Nanobody substitutions against a Chloroflexota DUF5678 domain

The target is a DUF5678 domain-containing protein from Chloroflexota: MNTAAKSTDLREDAQLVIDVLSEKENIQLDYSADSVSWLDAYIEEHRAQLDEREKSLLQEKFGAFFGESIRHNYGGRWVKVNSDRWMIVFDEERQMSPFEIIGEHLDHHIELTEVFEHLPDYIHARRN

The starting binder is a 112-residue nanobody, numbered sequentially along its chain: EVQLVESGGGLVQAGGSLRLSCVASGIDYFFNSRAWYRQPPGNERDWVATIALDVKSYADSVKGRFTVSRDNAKNTLYLQMNSLEPEDTATYYCWDRSNNIWGQGTLVTVSS

Co-folded model of the target and the binder:
């Protein structure tokens, strides 16, 4: 079975991230903006020691967490847009992949908090 | 299938400007993470710039000189390169993270 056959699998992955990191790092994570900021810093601290296999695994798990954080703060729905690609969809023209954003942050190409803070502008912007 | 085609490369003198384009065809332009990379002669491919949703990020070596942008109606990614230096000489590639697809590249040569 694929890692995420249903949206409940993604929500379970996100909760597992909370549970594991909260215990490991002795902190209480949730789906708040503060927890997103914590994850941003956590990735920044650890990404240099990760190989490509580890980055791929963390992209999958942290992407589920980031997507749930987006849903809890800004709305949207998990939608499977093709065979193995899950997206957060806000409307017909506004969708995003939390996994891609985590991947860019793991690669040091974008800041996770910067994207999270811009989401309201993206969701409400007029687009062509 | 998703295809990426870069254009706009050429020979330019140091201090000059050039605008690169990357036209995407196929599906998945809705996946909003696109990037520019460059490969200097005899070297590995280096990250240059990313646009994700509407957030833009740049390698330190190009900050303030290069601007990434896109036009969703034309399914096109742009790289505006100003104040070009000989060290900017490279083949420039666009990359689509969602599909892990690269274009064929466009050569930029900056002469001193």

The nanobody sits against a largely helical surface. Its CDR1 loop touches target Met87 and Glu104, CDR2 reaches a partly hydrophobic patch including target Ile110, Val115 and Tyr122, and CDR3 meets target Arg85, Glu100, Glu104 and Asp107. Framework Trp47 rests on target His109. All structures and binding changes here are computed, and none is confirmed by measurement. Every substitution is in the binder, and each mutant is built on and compared with the running best.

1. What happens with alanine in place of Phe31, valine in place of Thr50, glutamate in place of Ser57 and valine in place of Arg97? On the target, Phe31 touches Met87, Thr50 touches Glu104, Ser57 hydrogen-bonds to the His109 backbone, and Arg97 forms salt bridges with Glu104 and Asp107. Prediction: the mutant ranks far lower. No reliable binding position emerges, and the four substitutions cannot be judged separately.

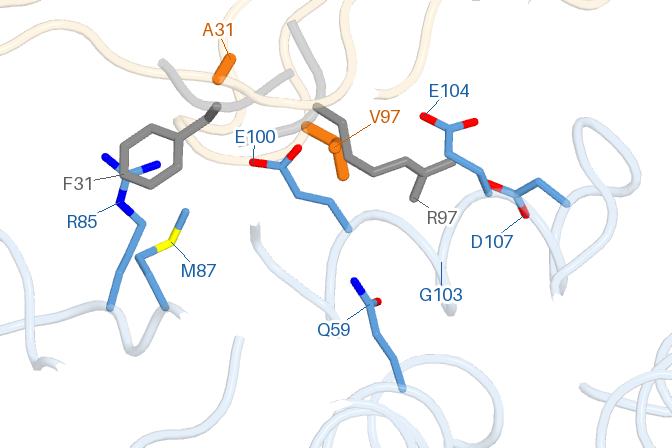
Valine at 97 and alanine at 31 near target Met87, Glu104 and Asp107, with old side chains gray, new ones orange and target residues blue. Each close-up shows one of several predicted models, with close polar atoms joined by dashes; the description keeps to bonds found in a majority of the models.

2. How does aspartate fare in place of Asn32, which grazes target Glu100? Prediction: the ranking is essentially unchanged. Asp32 packs against target Met96, but binder Phe31 loses target Met87 and binder Asn99 loses its hydrogen bond to target Arg85. Gain and loss may cancel.

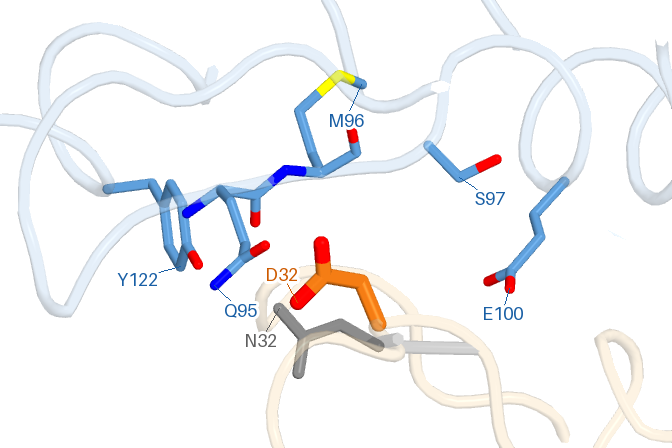
Aspartate in place of Asn32, near target Met96 and Glu100.

3. What about lysine in place of Ser33, glycine in place of Leu53, methionine in place of Val55 and phenylalanine in place of Ser98? The serines hydrogen-bond to target Glu104 and Glu100 respectively, while Leu53 and Val55 cover the hydrophobic patch. Prediction: this mutant is far inferior by the score. Its placement is uncertain, and no single substitution can be blamed.

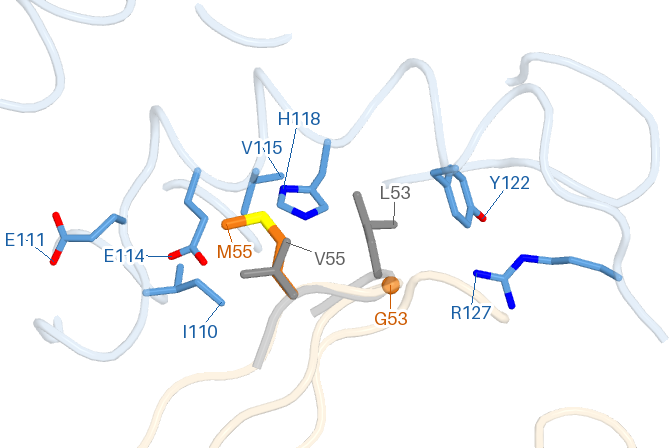
Methionine at 55 and glycine at 53, overlaid on the earlier pose near target Ile110, Val115 and Tyr122.

4. Does isoleucine in place of Phe30, which brushes target Gln95, matter? Prediction: the two designs rank about level. Ile30 only skims target Met87 and Gln95, so this position probably contributes little here.

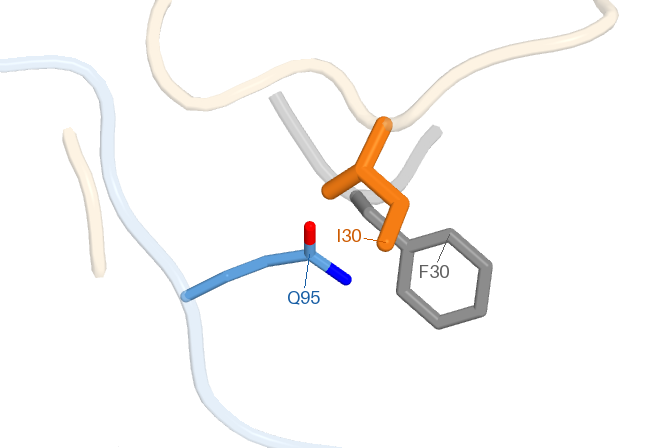
Isoleucine in place of Phe30, beside target Gln95.

5. What does leucine do in place of Ser57, which hydrogen-bonds to the backbone of target His109? Prediction: the mutant is expected to bind far worse. It has no dependable pose. Leucine's side chain cannot form that bond, and its bulk may crowd the target loop.

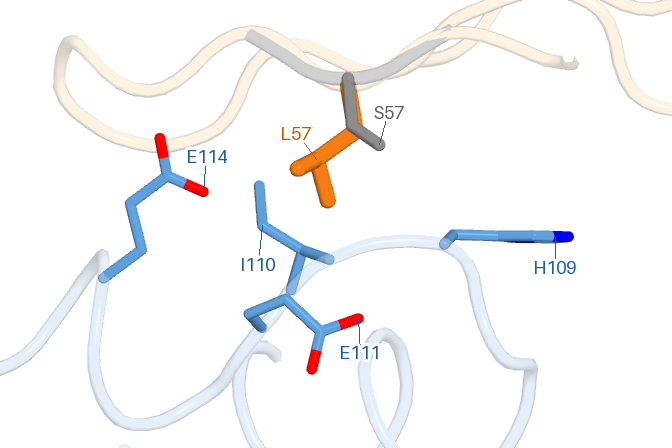
Leucine in place of Ser57, overlaid on the earlier pose near target His109 and Ile110.

6. How about lysine in place of Thr50, which lies against target Glu104 in CDR2? Prediction: it ranks far lower. No convincing complex forms in the model. Although lysine's charge complements glutamate, its long side chain probably lacks room.

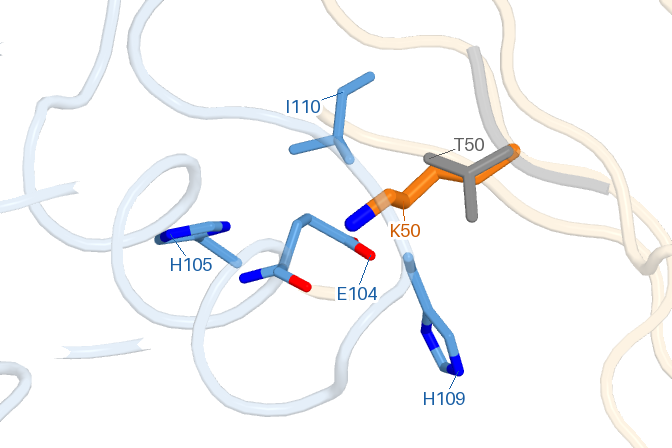
Lysine in place of Thr50, overlaid on the earlier pose near target Glu104 and Ile110.

7. What follows from glutamine in place of Phe30, phenylalanine in place of Thr50, leucine in place of Ser57 and arginine in place of Trp95? Phe30 grazes target Gln95, Thr50 and Trp95 touch target Glu104 (the latter faintly), and Ser57 bonds to target His109. Prediction: modelled binding is far worse. The pose is unresolved. Leu57 has this effect alone, so little can be learned about the others.

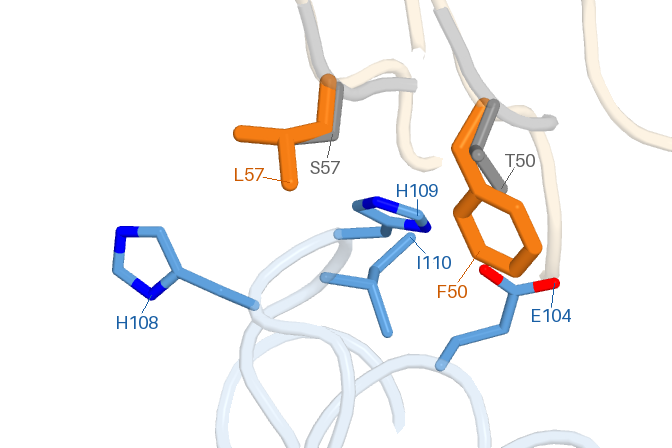
Leucine at 57 and phenylalanine at 50, overlaid on the earlier pose near target Glu104 and His109.

8. What does serine do in place of Asn32, with its faint contact to target Glu100? Prediction: the mutant is expected to bind better and becomes the running best. Ser32 packs against target Met96, Ser97 and Glu100, hydrogen-bonding to the Ser97 backbone and, through its own backbone, to Glu100. Binder Tyr29 gains target Val81, Ala52 gains target Ile110 and Thr50 bonds to target Glu104, though Phe31 leaves target Met87. Being smaller than asparagine or aspartate, serine may let CDR1 settle closer.

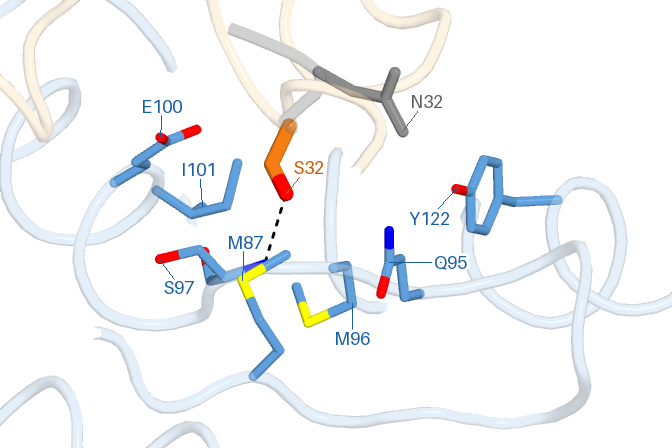
Serine in place of Asn32, near target Met96, Ser97 and Glu100.

9. What happens with histidine in place of Arg97, which lies along target Glu100 and Gly103 and pairs with target Glu104 and Asp107? Prediction: the mutant is far inferior by the score. His97 makes only glancing contacts, and both salt bridges vanish. Shorter and mostly neutral, histidine probably lacks the reach and charge this acidic patch favors.

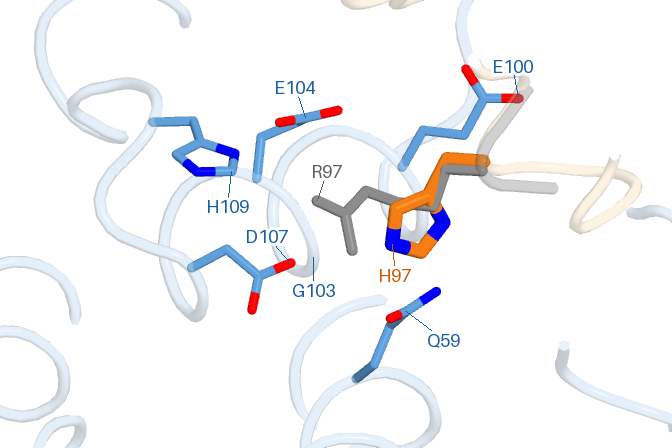
Histidine in place of Arg97, near target Gly103, Glu104 and Asp107.

10. What comes of aspartate in place of Tyr29, tyrosine in place of Phe31, valine in place of Leu53 and glycine in place of Ser98? On the target, Tyr29 touches Val81, Phe31 grazes Glu100, Leu53 packs against Val115, Leu119 and Tyr122, and Ser98 bonds to Glu100. Prediction: the mutant ranks higher, and all four substitutions enter the running best. Tyr31 meets target Glu93 and Gln95. Val53 nestles among target Met96, Ile101, Val115 and Tyr122, its backbone bonding to target His118. Asp29 and Gly98 contact little, and binder Ser32 trades target Met96 and Ser97 for another bond to Glu100. The new packing may explain the gain, but no substitution is tested alone.

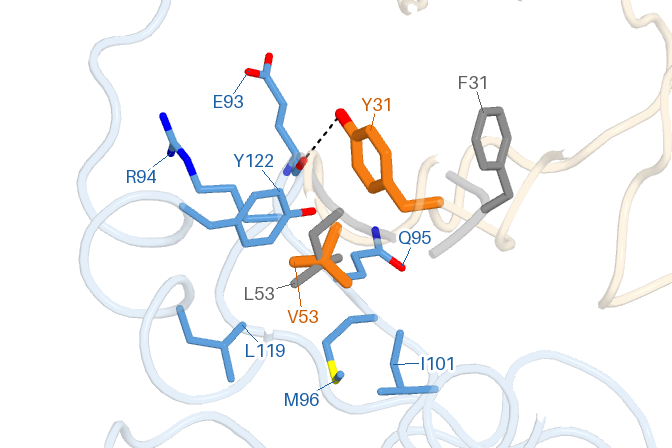
Valine at 53 and tyrosine at 31, near target Glu93, Gln95, Met96 and Tyr122.

11. What about leucine in place of Phe30, threonine in place of both Ser33 and Asp54, and tryptophan in place of Arg97? On the target, Phe30 now touches Val81, Ser33 meets Glu100 and Glu104, Asp54 skims His118 and Tyr122, and Arg97 makes its salt bridges. Prediction: the mutant ranks far lower. The nanobody shifts and Leu30 holds no steady contact, though Thr33 bonds to target Glu100 and Thr54 touches target Tyr122. Trp97 lies against target Gln59 and Phe99 but cannot form salt bridges, a plausible contributor to the drop.

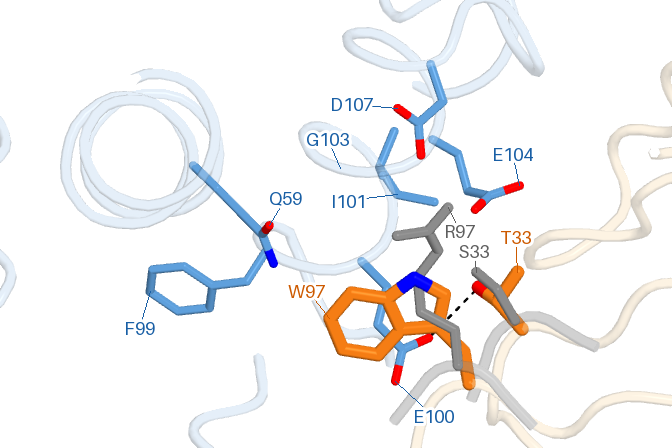
Tryptophan at 97 and threonine at 33, near target Phe99, Glu100 and Glu104.

12. How does glutamine fare in place of Gly98, which sits lightly by target Arg85 and Glu100? Prediction: the mutant is expected to bind worse. Gln98 hydrogen-bonds to target Arg85 and binder Ser33 to target Glu104, while binder Thr50 loses target Ile110. The contacts do not clearly explain the result, though CDR3 may prefer a small residue here.

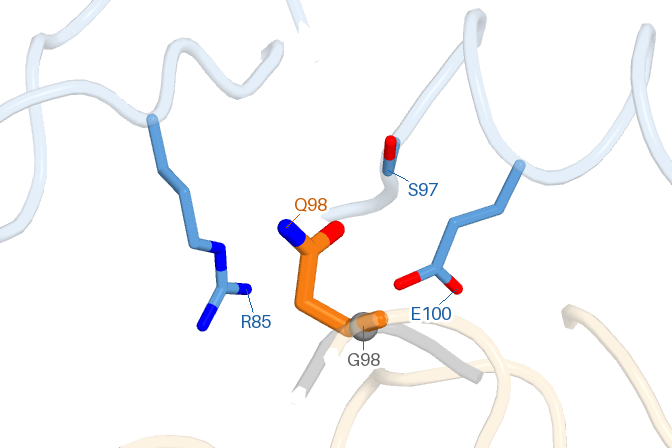
Glutamine in place of Gly98, near target Arg85 and Glu100.

13. What results from phenylalanine in place of Tyr31, glycine in place of Ser32, leucine in place of Val53 and tyrosine in place of Arg97? On the target, Tyr31 touches Glu93 and Gln95, Ser32 bonds to Glu100, Val53 occupies the hydrophobic patch, and Arg97 pairs with Glu104 and Asp107. Prediction: this combination is inferior by the score. Phe31 keeps its contacts, but Gly32 loses the hydrogen bond and Leu53 misses target Met96, Ile101 and Val115. Tyr97 bonds to target Gln59 but makes no salt bridges. Any of these losses could contribute.

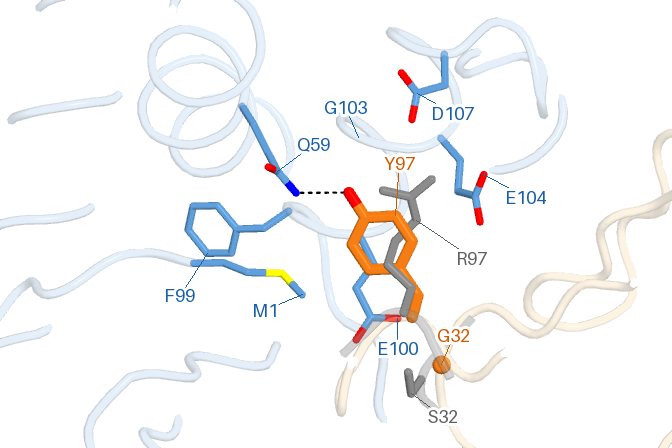
Tyrosine at 97 and glycine at 32, near target Gln59, Glu100 and Glu104.

14. What does valine do in place of Asp54, which grazes target His118 and Tyr122? Prediction: it ranks lower. Val54 packs against target Tyr122, but neighboring Val53 loses target Val115 and its bond to His118, and Val55 also loses His118. The new contact seems to unseat CDR2.

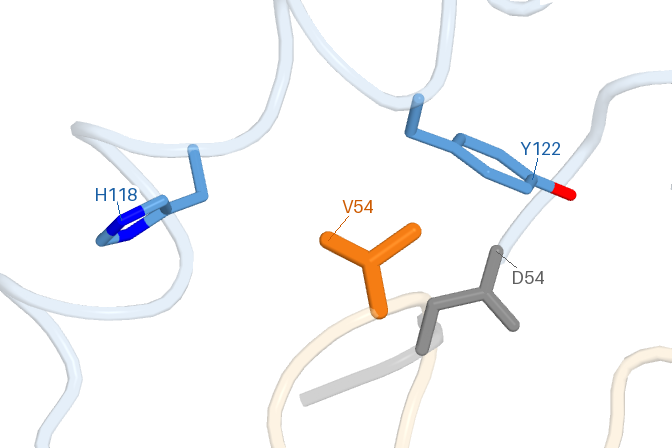
Valine in place of Asp54, near target His118 and Tyr122.

15. How about threonine in place of Ser33, which touches target Glu104 and bonds through its backbone to target Glu100? Prediction: the ranking hardly moves, and the running best stays. Thr33 adds a bond to target Glu100, and binder Asp29 and Gly98 engage target Arg85. However, binder Ser32 loses its Glu100 bond and Thr50 leaves target Ile110, suggesting an even trade.

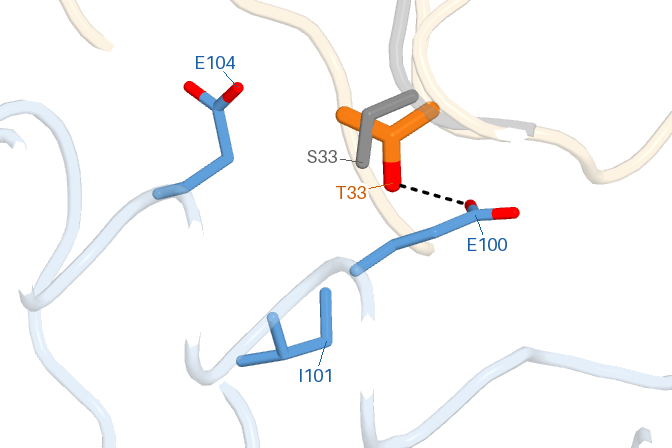
Threonine in place of Ser33, near target Glu100 and Glu104.

16. What happens with asparagine in place of Val55, which packs against target Ile110, Glu114, Val115 and His118? Prediction: modelled binding is worse. Asn55 retains only target Val115, and binder Thr50 and Val53 also shed contacts. A polar amide probably suits this patch less than valine does.

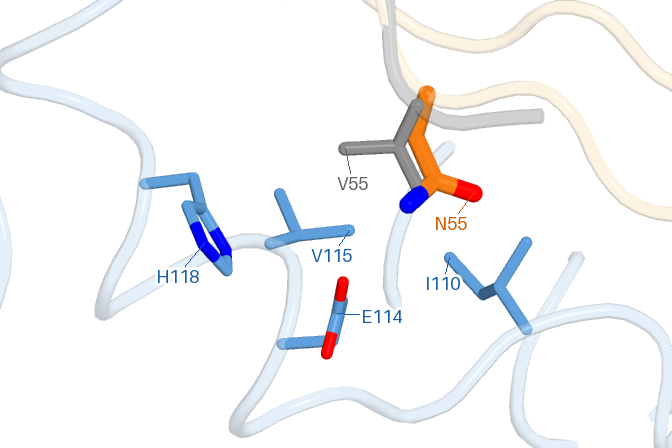
Asparagine in place of Val55, near target Ile110, Val115 and His118.

The overall best is mutant 10, carrying Asp29, Tyr31, Ser32, Val53 and Gly98. It has a confidently modelled interface and is predicted to bind far better than the start: EVQLVESGGGLVQAGGSLRLSCVASGIDDFYSSRAWYRQPPGNERDWVATIAVDVKSYADSVKGRFTVSRDNAKNTLYLQMNSLEPEDTATYYCWDRGNNIWGQGTLVTVSS

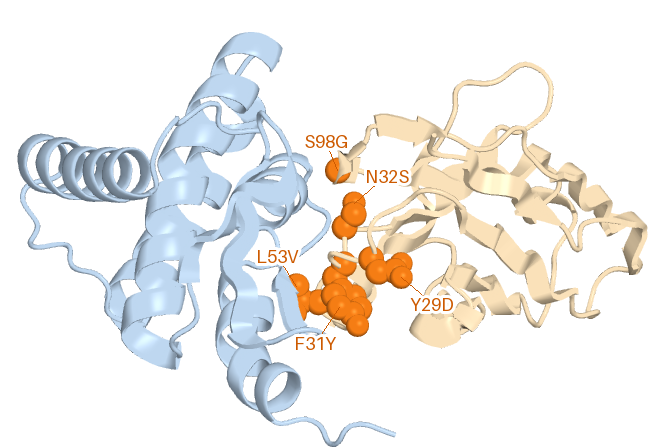
The whole final complex, with the target pale blue, the binder pale orange and side chains that differ from the start as orange spheres.

Against this target, the predictions favor a long, positive arginine at binder position 97, pairing with target Glu104 and Asp107. They favor small hydroxyl-bearing residues nearby: serine at 32 and serine or threonine at 33 for target Glu100, threonine at 50 for Glu104, and serine at 57 for the His109 backbone. The hydrophobic patch around target Ile110, Val115 and Tyr122 appears to suit compact nonpolar side chains, with valine at 55 and, less certainly, at 53. Tyr31 and Gly98 belong to the best design, though their separate contributions are unknown. The predictions argue against replacing Arg97, putting long or bulky residues at 50 or 57, and using valine at 54, asparagine at 55 or glutamine at 98.